# Fitting a two-helix minibinder to a DUF2971 protein

The target is a DUF2971 family protein from Burkholderiales, possibly just one domain of it: MTESSKVFRRYTDLASLLDMLRRRAITLLRPDTWDDRNDRLMMKTYADCLELKTLLALCLTSRGETYHHWKVFTDKSNGVCIHFRRDEFKQAMRAAGVKVEKVNYLKLDQLVADDHPIETLPFLKRFGFGDEGEYRAVYKNKAAEDHLKQVEIDLNIIERISLNPWMPKPVFESVRTTIESQRGGAAFTVNHSSLIDNQRWRQFATQYEKKARPD

The starting binder has 65 residues: SLDGMTKAQLRAALRRSTRRYLKAVFKVSESKERGGDSEELEAELEAATKYLIAVAKRLIRKIEQ

The predicted pose of the binder on its target:
Amino acid sequence: MTESSKVFRRYTDLASLLDMLRRRAITLLRPDTWDDRNDRLMMKTYADCLELKTLLALCLTSRGETYHHWKVFTDKSNGVCIHFRRDEFKQAMRAAGVKVEKVNYLKLDQLVADDHPIETLPFLKRFGFGDEGEYRAVYKNKAAEDHLKQVEIDLNIIERISLNPWMPKPVFESVRTTIESQRGGAAFTVNHSSLIDNQRWRQFATQYEKKARPD
Amino acid sequence: SLDGMTKAQLRAALRRSTRRYLKAVFKVSESKERGGDSEELEAELEAATKYLIAVAKRLIRKIEQ
């Protein structure tokens, strides 16, 4: 399950999720806070080239849930994954003037083979160890300077919210109750990711069954 | 040297400078991934960045005239 054609996944922290639910809006921020140096440099260069006063972005993935995504993109205990319905997400972004495109992962020899117009720089990344299935929502403005953009949404564009698999069950129950209190009439579900617990417990139980059998 | 270029020449220069820039970014990134630190690669990245921005800004002004 490396890609889902139906959703975009946003890994983020609980505070950001609760802010989104309270505001009924998705927040795009300046990419100069991103961890990846090359991404920051390319986005800054792009903005300089086009003399933009505003360049804001949000990262998503179409790939299915992995251990890597939870460990890399969120705090182990406070992470959430928001599953947005793909078409509805794109429609909300387009209505607000936000461009959503898949990130193209390239090796050096692929750069030589094709032209890469300046307009594609926000959506290019060096191919390192694998394709992360990244999509970027990008907002630009040449006329006005904005440090963030809040795109109003119908919460029904959310299919479900998954909570971090390392979250203890009592904490999960409390967090779920809080999220559900912000849901209003929206239909999204809240689940506890079973990615780690199922695998660990199955392996552990299987190991004990083998040891406990005489013969 | 950009002052005398036509729109067509500037568009061609933009394509070339974008390729140079991306190559420089990727080479610095590759070197760092292997634990390297090359002053030569960083200098080329800086030069490629400055030239790309100059070409892009000149082309924009020529189109807006």

The site mixes hydrophobic and charged surfaces. Binder helix 1 lies across the target's M42, L108 and L111, with R126 nearby. Helix 2 follows the target's D48, C49, L50 and E51.

All structures and outcomes here are computed, not measured in an assay. Each round mutates the incumbent, the best design so far, and is judged against it.

## Round 1: K23M and A56L

This pair is flagged as probably binding far more loosely than the incumbent. Binder K23 originally rests on target L108, and A56 on target C49. The variant has no reliable pose. Leucine might crowd a space that suits alanine, but either mutation could be responsible.

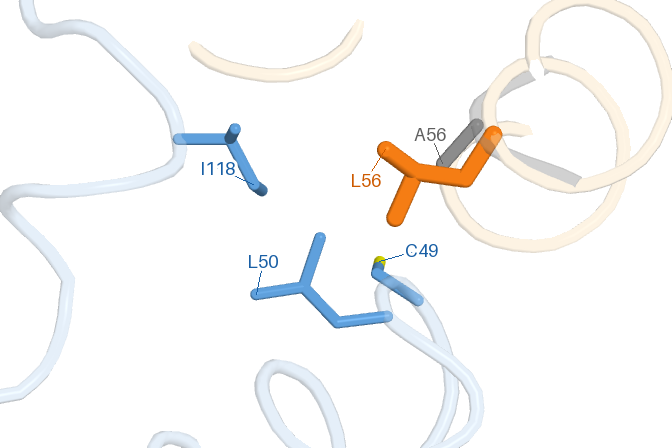
A56L overlaid on the earlier pose near target C49, L50 and I118, with the old side chain gray, the new one orange and target residues blue. Here and below, any dashes link polar atoms that lie close in one sampled model; the text counts only contacts that most of the models share.

## Round 2: K23E

The prediction for K23E is much worse, with no dependable placement. Lysine's long hydrocarbon stem can cover target L108, whereas glutamate is shorter and oppositely charged. Either difference could matter.

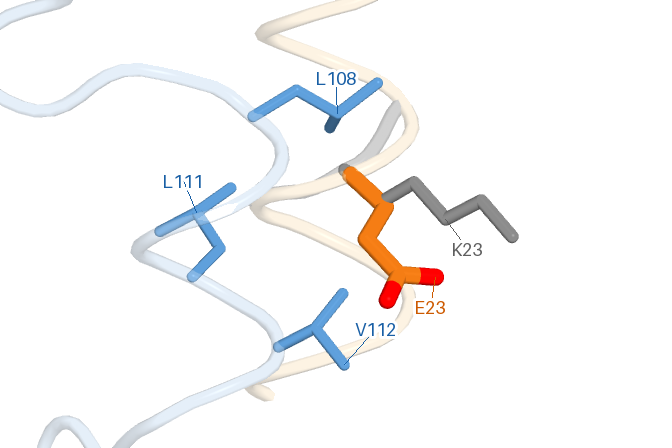
K23E overlaid on the earlier pose near target L108, L111 and V112.

## Round 3: E33G and L52Q

With E33G and L52Q, predicted engagement fades sharply, and the pose becomes uncertain. Glycine removes the carboxylate that pairs with target R126 and tends to destabilize helices. Glutamine puts a polar group where leucine touches target C49 and I118. The two effects cannot be separated.

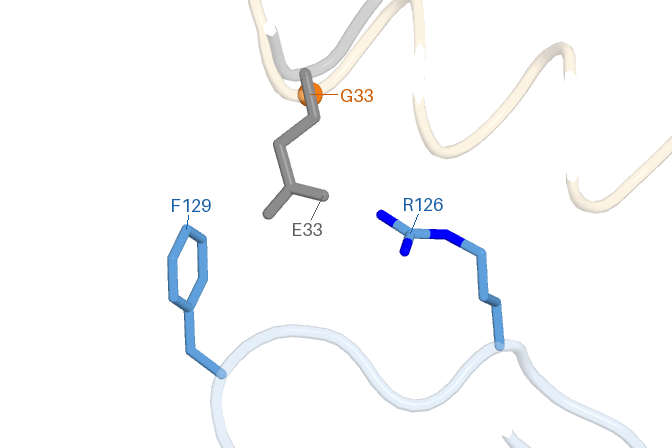
E33G overlaid on the earlier pose near target R126 and F129.

## Round 4: R61H

Relative to the incumbent, R61H is predicted to strongly disfavor complex formation. Arginine forms a salt bridge with target E51, while the shorter, mostly neutral histidine makes no consistent contact. Helix 1 contacts shift too, but the lost charge pair is a plausible cause.

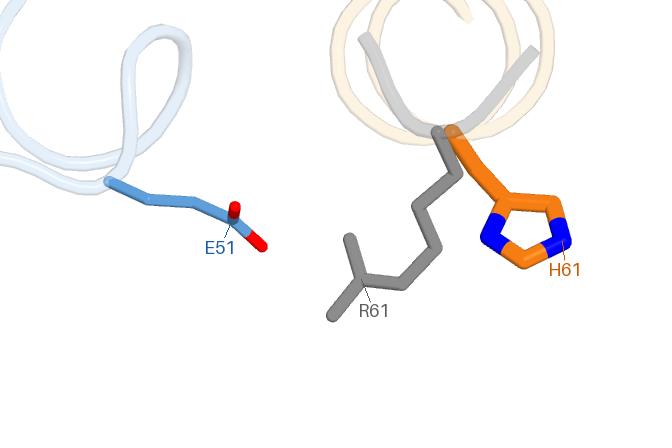
R61H beside target E51.

## Round 5: E42N and L52I

These mutations are modelled as highly unfavorable, leaving no trustworthy pose. Asparagine gives up the charge that binder E42 offers target R37. Isoleucine keeps position 52 hydrophobic but changes the shape presented to target C49. This round alone cannot assign blame.

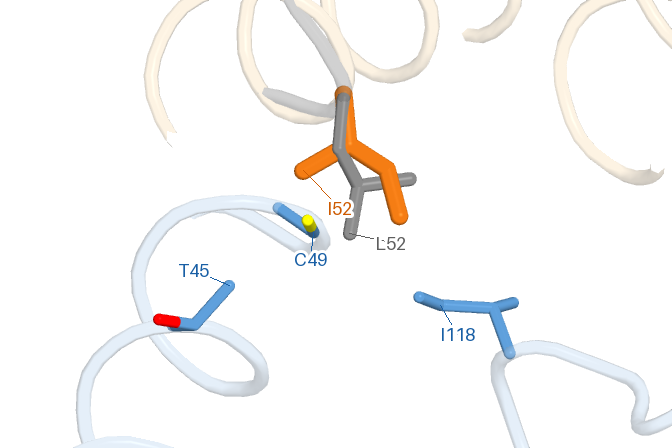
L52I overlaid on the earlier pose near target T45, C49 and I118.

## Round 6: R61L

R61L is expected to bind much more loosely, and its placement is unresolved. Leucine suits a helix but cannot form a salt bridge with target E51. Together with histidine's result, this suggests that the starting design relies on arginine's charge and reach.

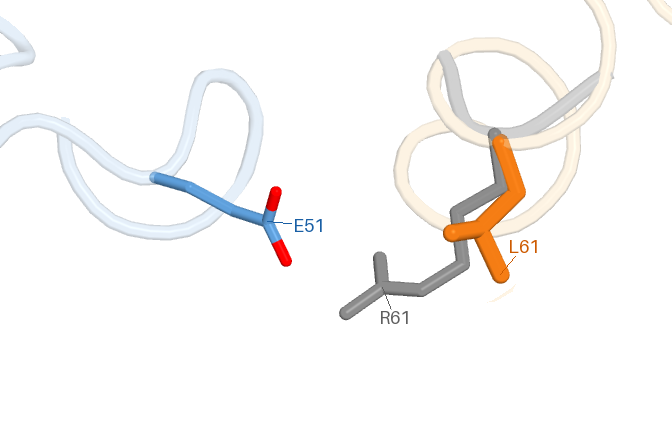
R61L overlaid on the earlier pose near target E51.

## Round 7: E42Q

The computed call on E42Q is far worse, again without a credible pose. Glutamine nearly matches glutamate in size, so the missing negative charge opposite target R37 is the likely explanation. The same loss could account for round 5.

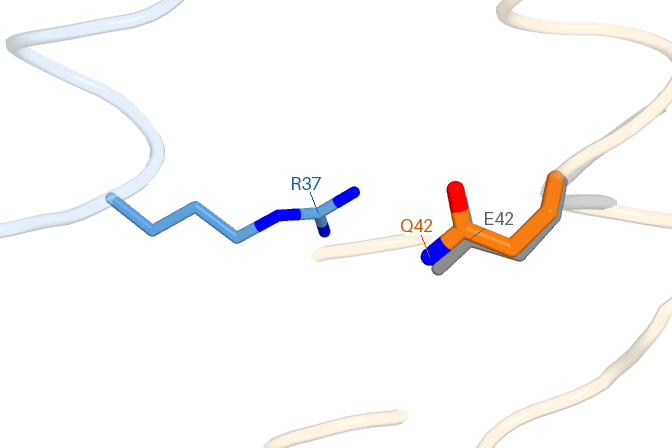
E42Q overlaid on the earlier pose near target R37.

## Round 8: F26A

The F26A variant's modelled engagement drops steeply. The binder's phenylalanine nestles among target L106, L108, L111, K125 and R126. Alanine keeps no stable contact, and the binder adopts a different pose, suggesting that the ring anchors helix 1.

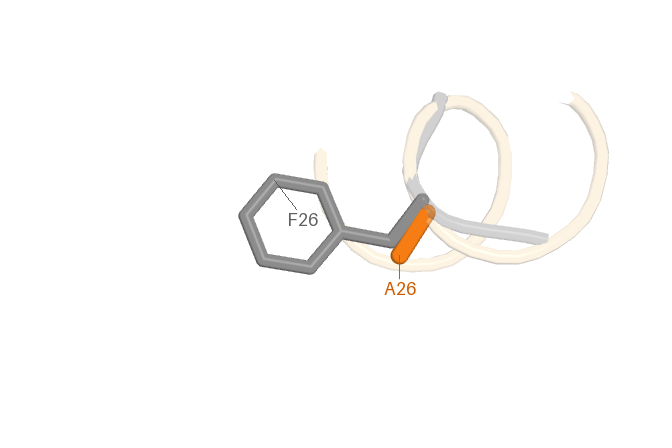
F26A with the old binder overlaid on the new pose, where no target residue is close enough to draw.

## Round 9: L14W

L14W is predicted to favor complex formation and becomes the incumbent. Leucine only grazes target I118. Tryptophan packs against target I118 and C49 and hydrogen-bonds to the backbone of target H116. Its broad ring and NH donor appear to suit this underused spot. Binder R15 and T18 also gain contacts with target D115 and H116, respectively, while Y21 leaves target L121.

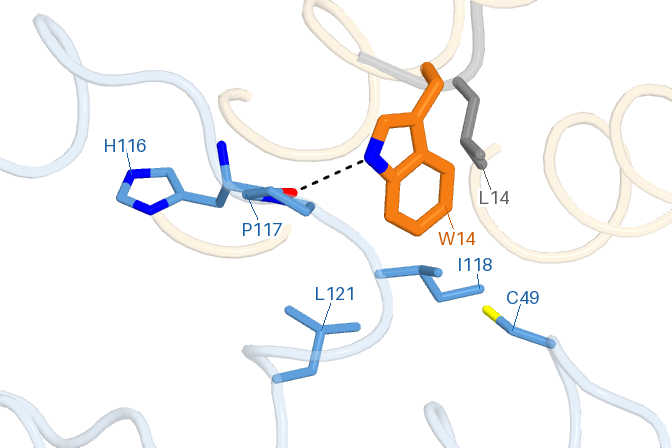
L14W among target C49, H116, P117, I118 and L121.

## Round 10: K57E

The forecast for K57E is strongly unfavorable. In the incumbent, binder K57 forms a salt bridge with target E51. Glutamate puts two negative charges close together, probably replacing attraction with repulsion.

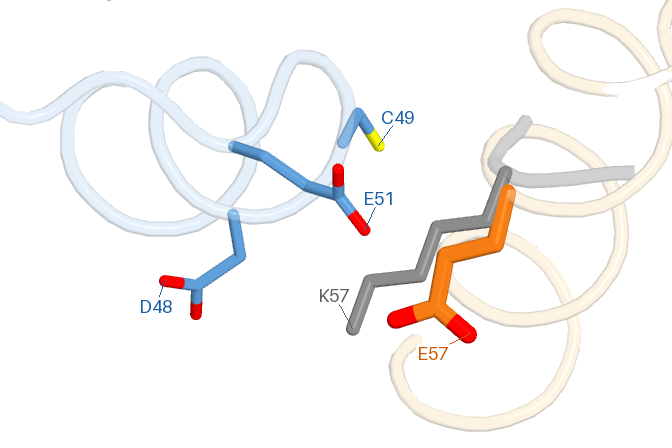
K57E beside target D48, C49 and E51.

## Round 11: R15S and L52I

Predicted binding for this pair is about the same as the incumbent's, so neither mutation is kept. Serine largely gives up arginine's contact with target D115, while isoleucine preserves leucine's contact with target C49. This tolerance points toward E42N as the problem in round 5, although the background now includes W14.

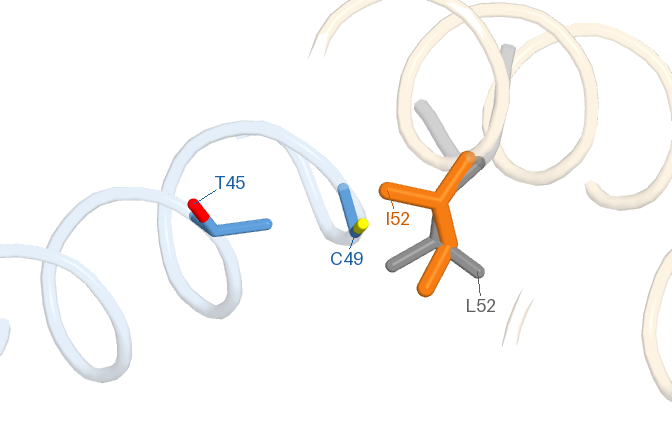
L52I beside target T45 and C49.

## Round 12: L52V

L52V brings no appreciable predicted difference, and leucine stays. The smaller valine only brushes target T45 and C49, and binder T18 loses target H116. New contacts from binder E33 to target F129 and binder I53 to target T45 may compensate. Position 52 appears flexible about hydrophobic shape.

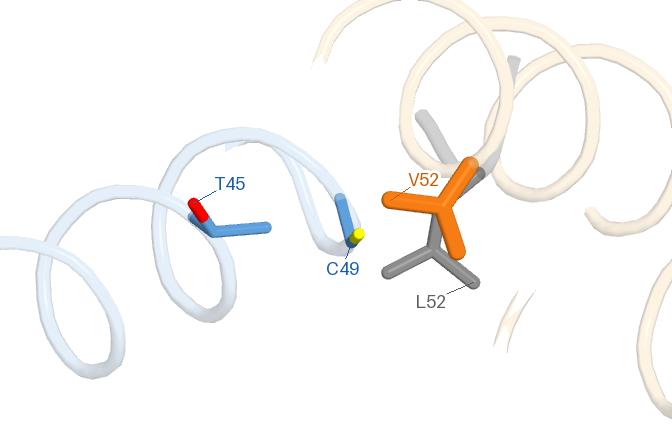
L52V beside target T45 and C49.

## Round 13: L22V and L45N

With L22V and L45N, engagement likely weakens greatly in the model. Binder L22 reaches target L111, H116, L121 and L124, but valine keeps only L111. Binder position 45 trades a glancing contact with target L41 for one with R37. Binder F26 also loses target L106, and S29 its hydrogen bond to target R126. Underfilling at position 22 is the stronger suspect, though neither mutation is tested alone.

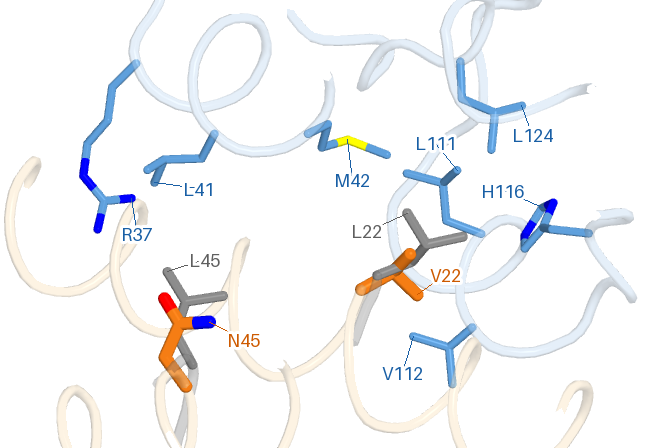
L22V and L45N with target R37, L41, M42, L111, V112, H116 and L124.

## Round 14: Y21F and K57R

Together, Y21F and K57R are predicted to favor the complex, and both join W14 in the new incumbent. Phenylalanine keeps tyrosine's packing on target M42 and T45 but loses the hydrogen bond to T45. Arginine retains the salt bridge to target E51 and adds a hydrogen bond to the backbone of target D48. That bond may help, but neighboring contacts also rearrange, and the credit belongs to the pair.

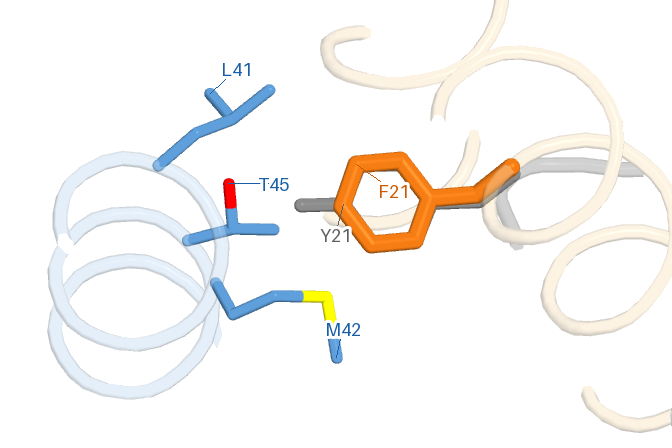
Y21F beside target L41, M42 and T45.

## Round 15: I53Y

I53Y comes out as highly unfavorable in the prediction. Isoleucine rests on target D48, while tyrosine hydrogen-bonds to it and also touches target T45 and C49. On the other helix, however, W14 loses its backbone hydrogen bond, and R15 and T18 lose target D115 and H116. The local gains may come at the cost of the binder's overall seating.

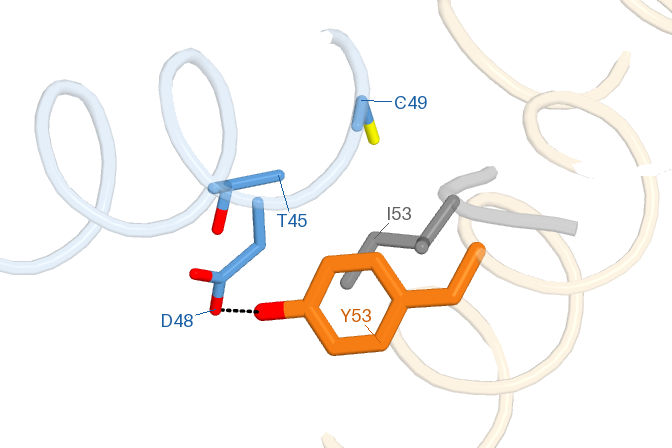
I53Y beside target T45, D48 and C49.

## Round 16: E33H and A56L

This combination is flagged as probably far looser, with no convincing pose. Histidine removes the negative charge facing target R126, and leucine adds bulk against target C49. Both positions have now changed in two poorly performing pairs, but never alone.

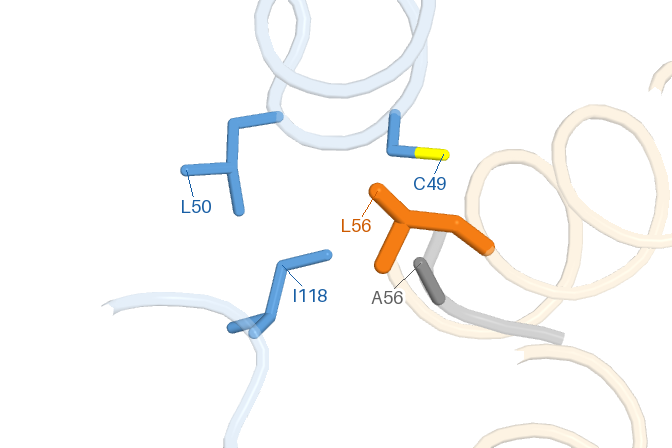
A56L overlaid on the earlier pose near target C49, L50 and I118.

## Round 17: I53S

The predicted verdict on I53S is much worse. Serine abandons the packing on target D48 and scarcely reaches C49. Binder W14, R15 and T18 lose the same interactions as in round 15. Since larger and smaller replacements both disturb helix 1, isoleucine's shape may help position the two helices.

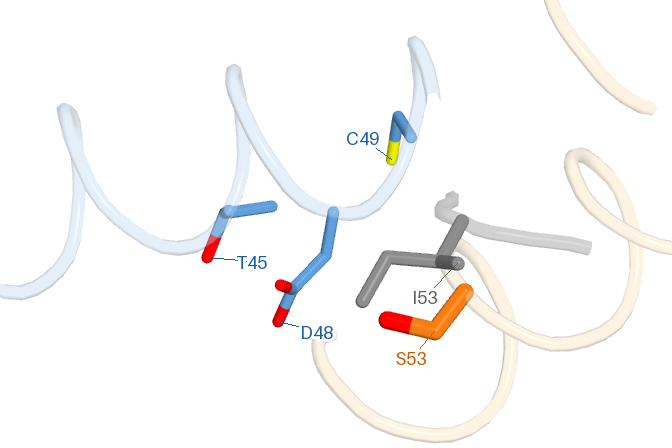
I53S beside target T45, D48 and C49.

## Round 18: R19V and E64K

With R19V and E64K, modelled engagement holds roughly steady, and the incumbent stays. Valine still touches target V112 but loses arginine's hydrogen bond to that residue's backbone and its salt bridge with target D115. Binder E64 barely meets target K142, and lysine brings a like charge near it. These contacts may be dispensable, or offset as binder F26 regains target K125 and S29 its hydrogen bond to target R126.

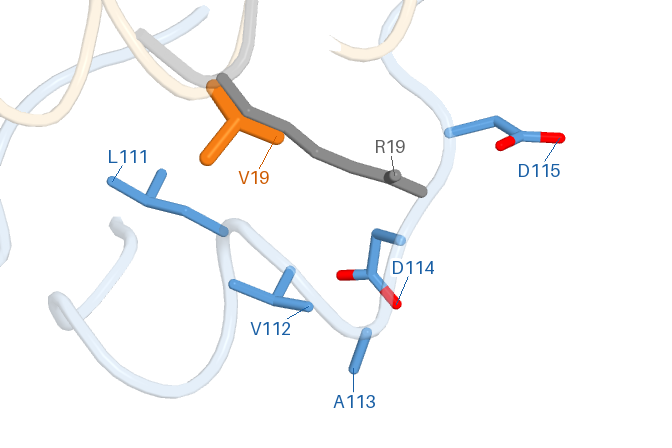
R19V beside target L111, V112, A113, D114 and D115.

## The resulting design

The best design carries L14W, Y21F and K57R: SLDGMTKAQLRAAWRRSTRRFLKAVFKVSESKERGGDSEELEAELEAATKYLIAVARRLIRKIEQ

It is predicted to bind far better than the start, with a confidently modelled interface.

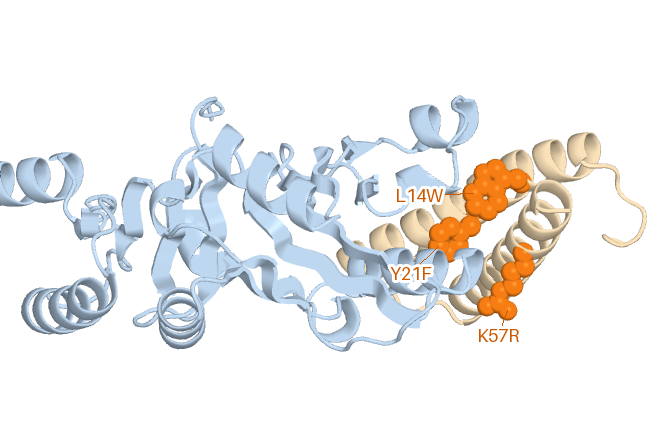
The final complex, with the target pale blue, the binder pale orange and the mutated side chains as orange spheres.

## What this target wants

On helix 1, the predictions favor large hydrophobic side chains: F26 among target L106, L108 and L111, and W14 against target I118 and L121, with a hydrogen bond to the H116 backbone. L22 probably adds to this core. Phenylalanine serves at position 21, at least alongside R57, and lysine is preferred to glutamate at 23.

On helix 2, they favor complementary charges: E42 opposite target R37, and a positive residue at 57 opposite target E51. R61 is worth keeping on the early evidence, although it makes no clear contact in the final model. Position 53 prefers isoleucine to tyrosine or serine, while 52 accepts leucine, isoleucine or valine.

Retaining binder E33 opposite target R126 and a small residue at 56 is prudent, though supported only by paired mutations. Positions 15, 19 and 64 look more permissive. The predictions argue most clearly against stripping away the F26 ring, neutralizing E42 or R61, putting glutamate at 23 or 57, and sharply resizing position 53.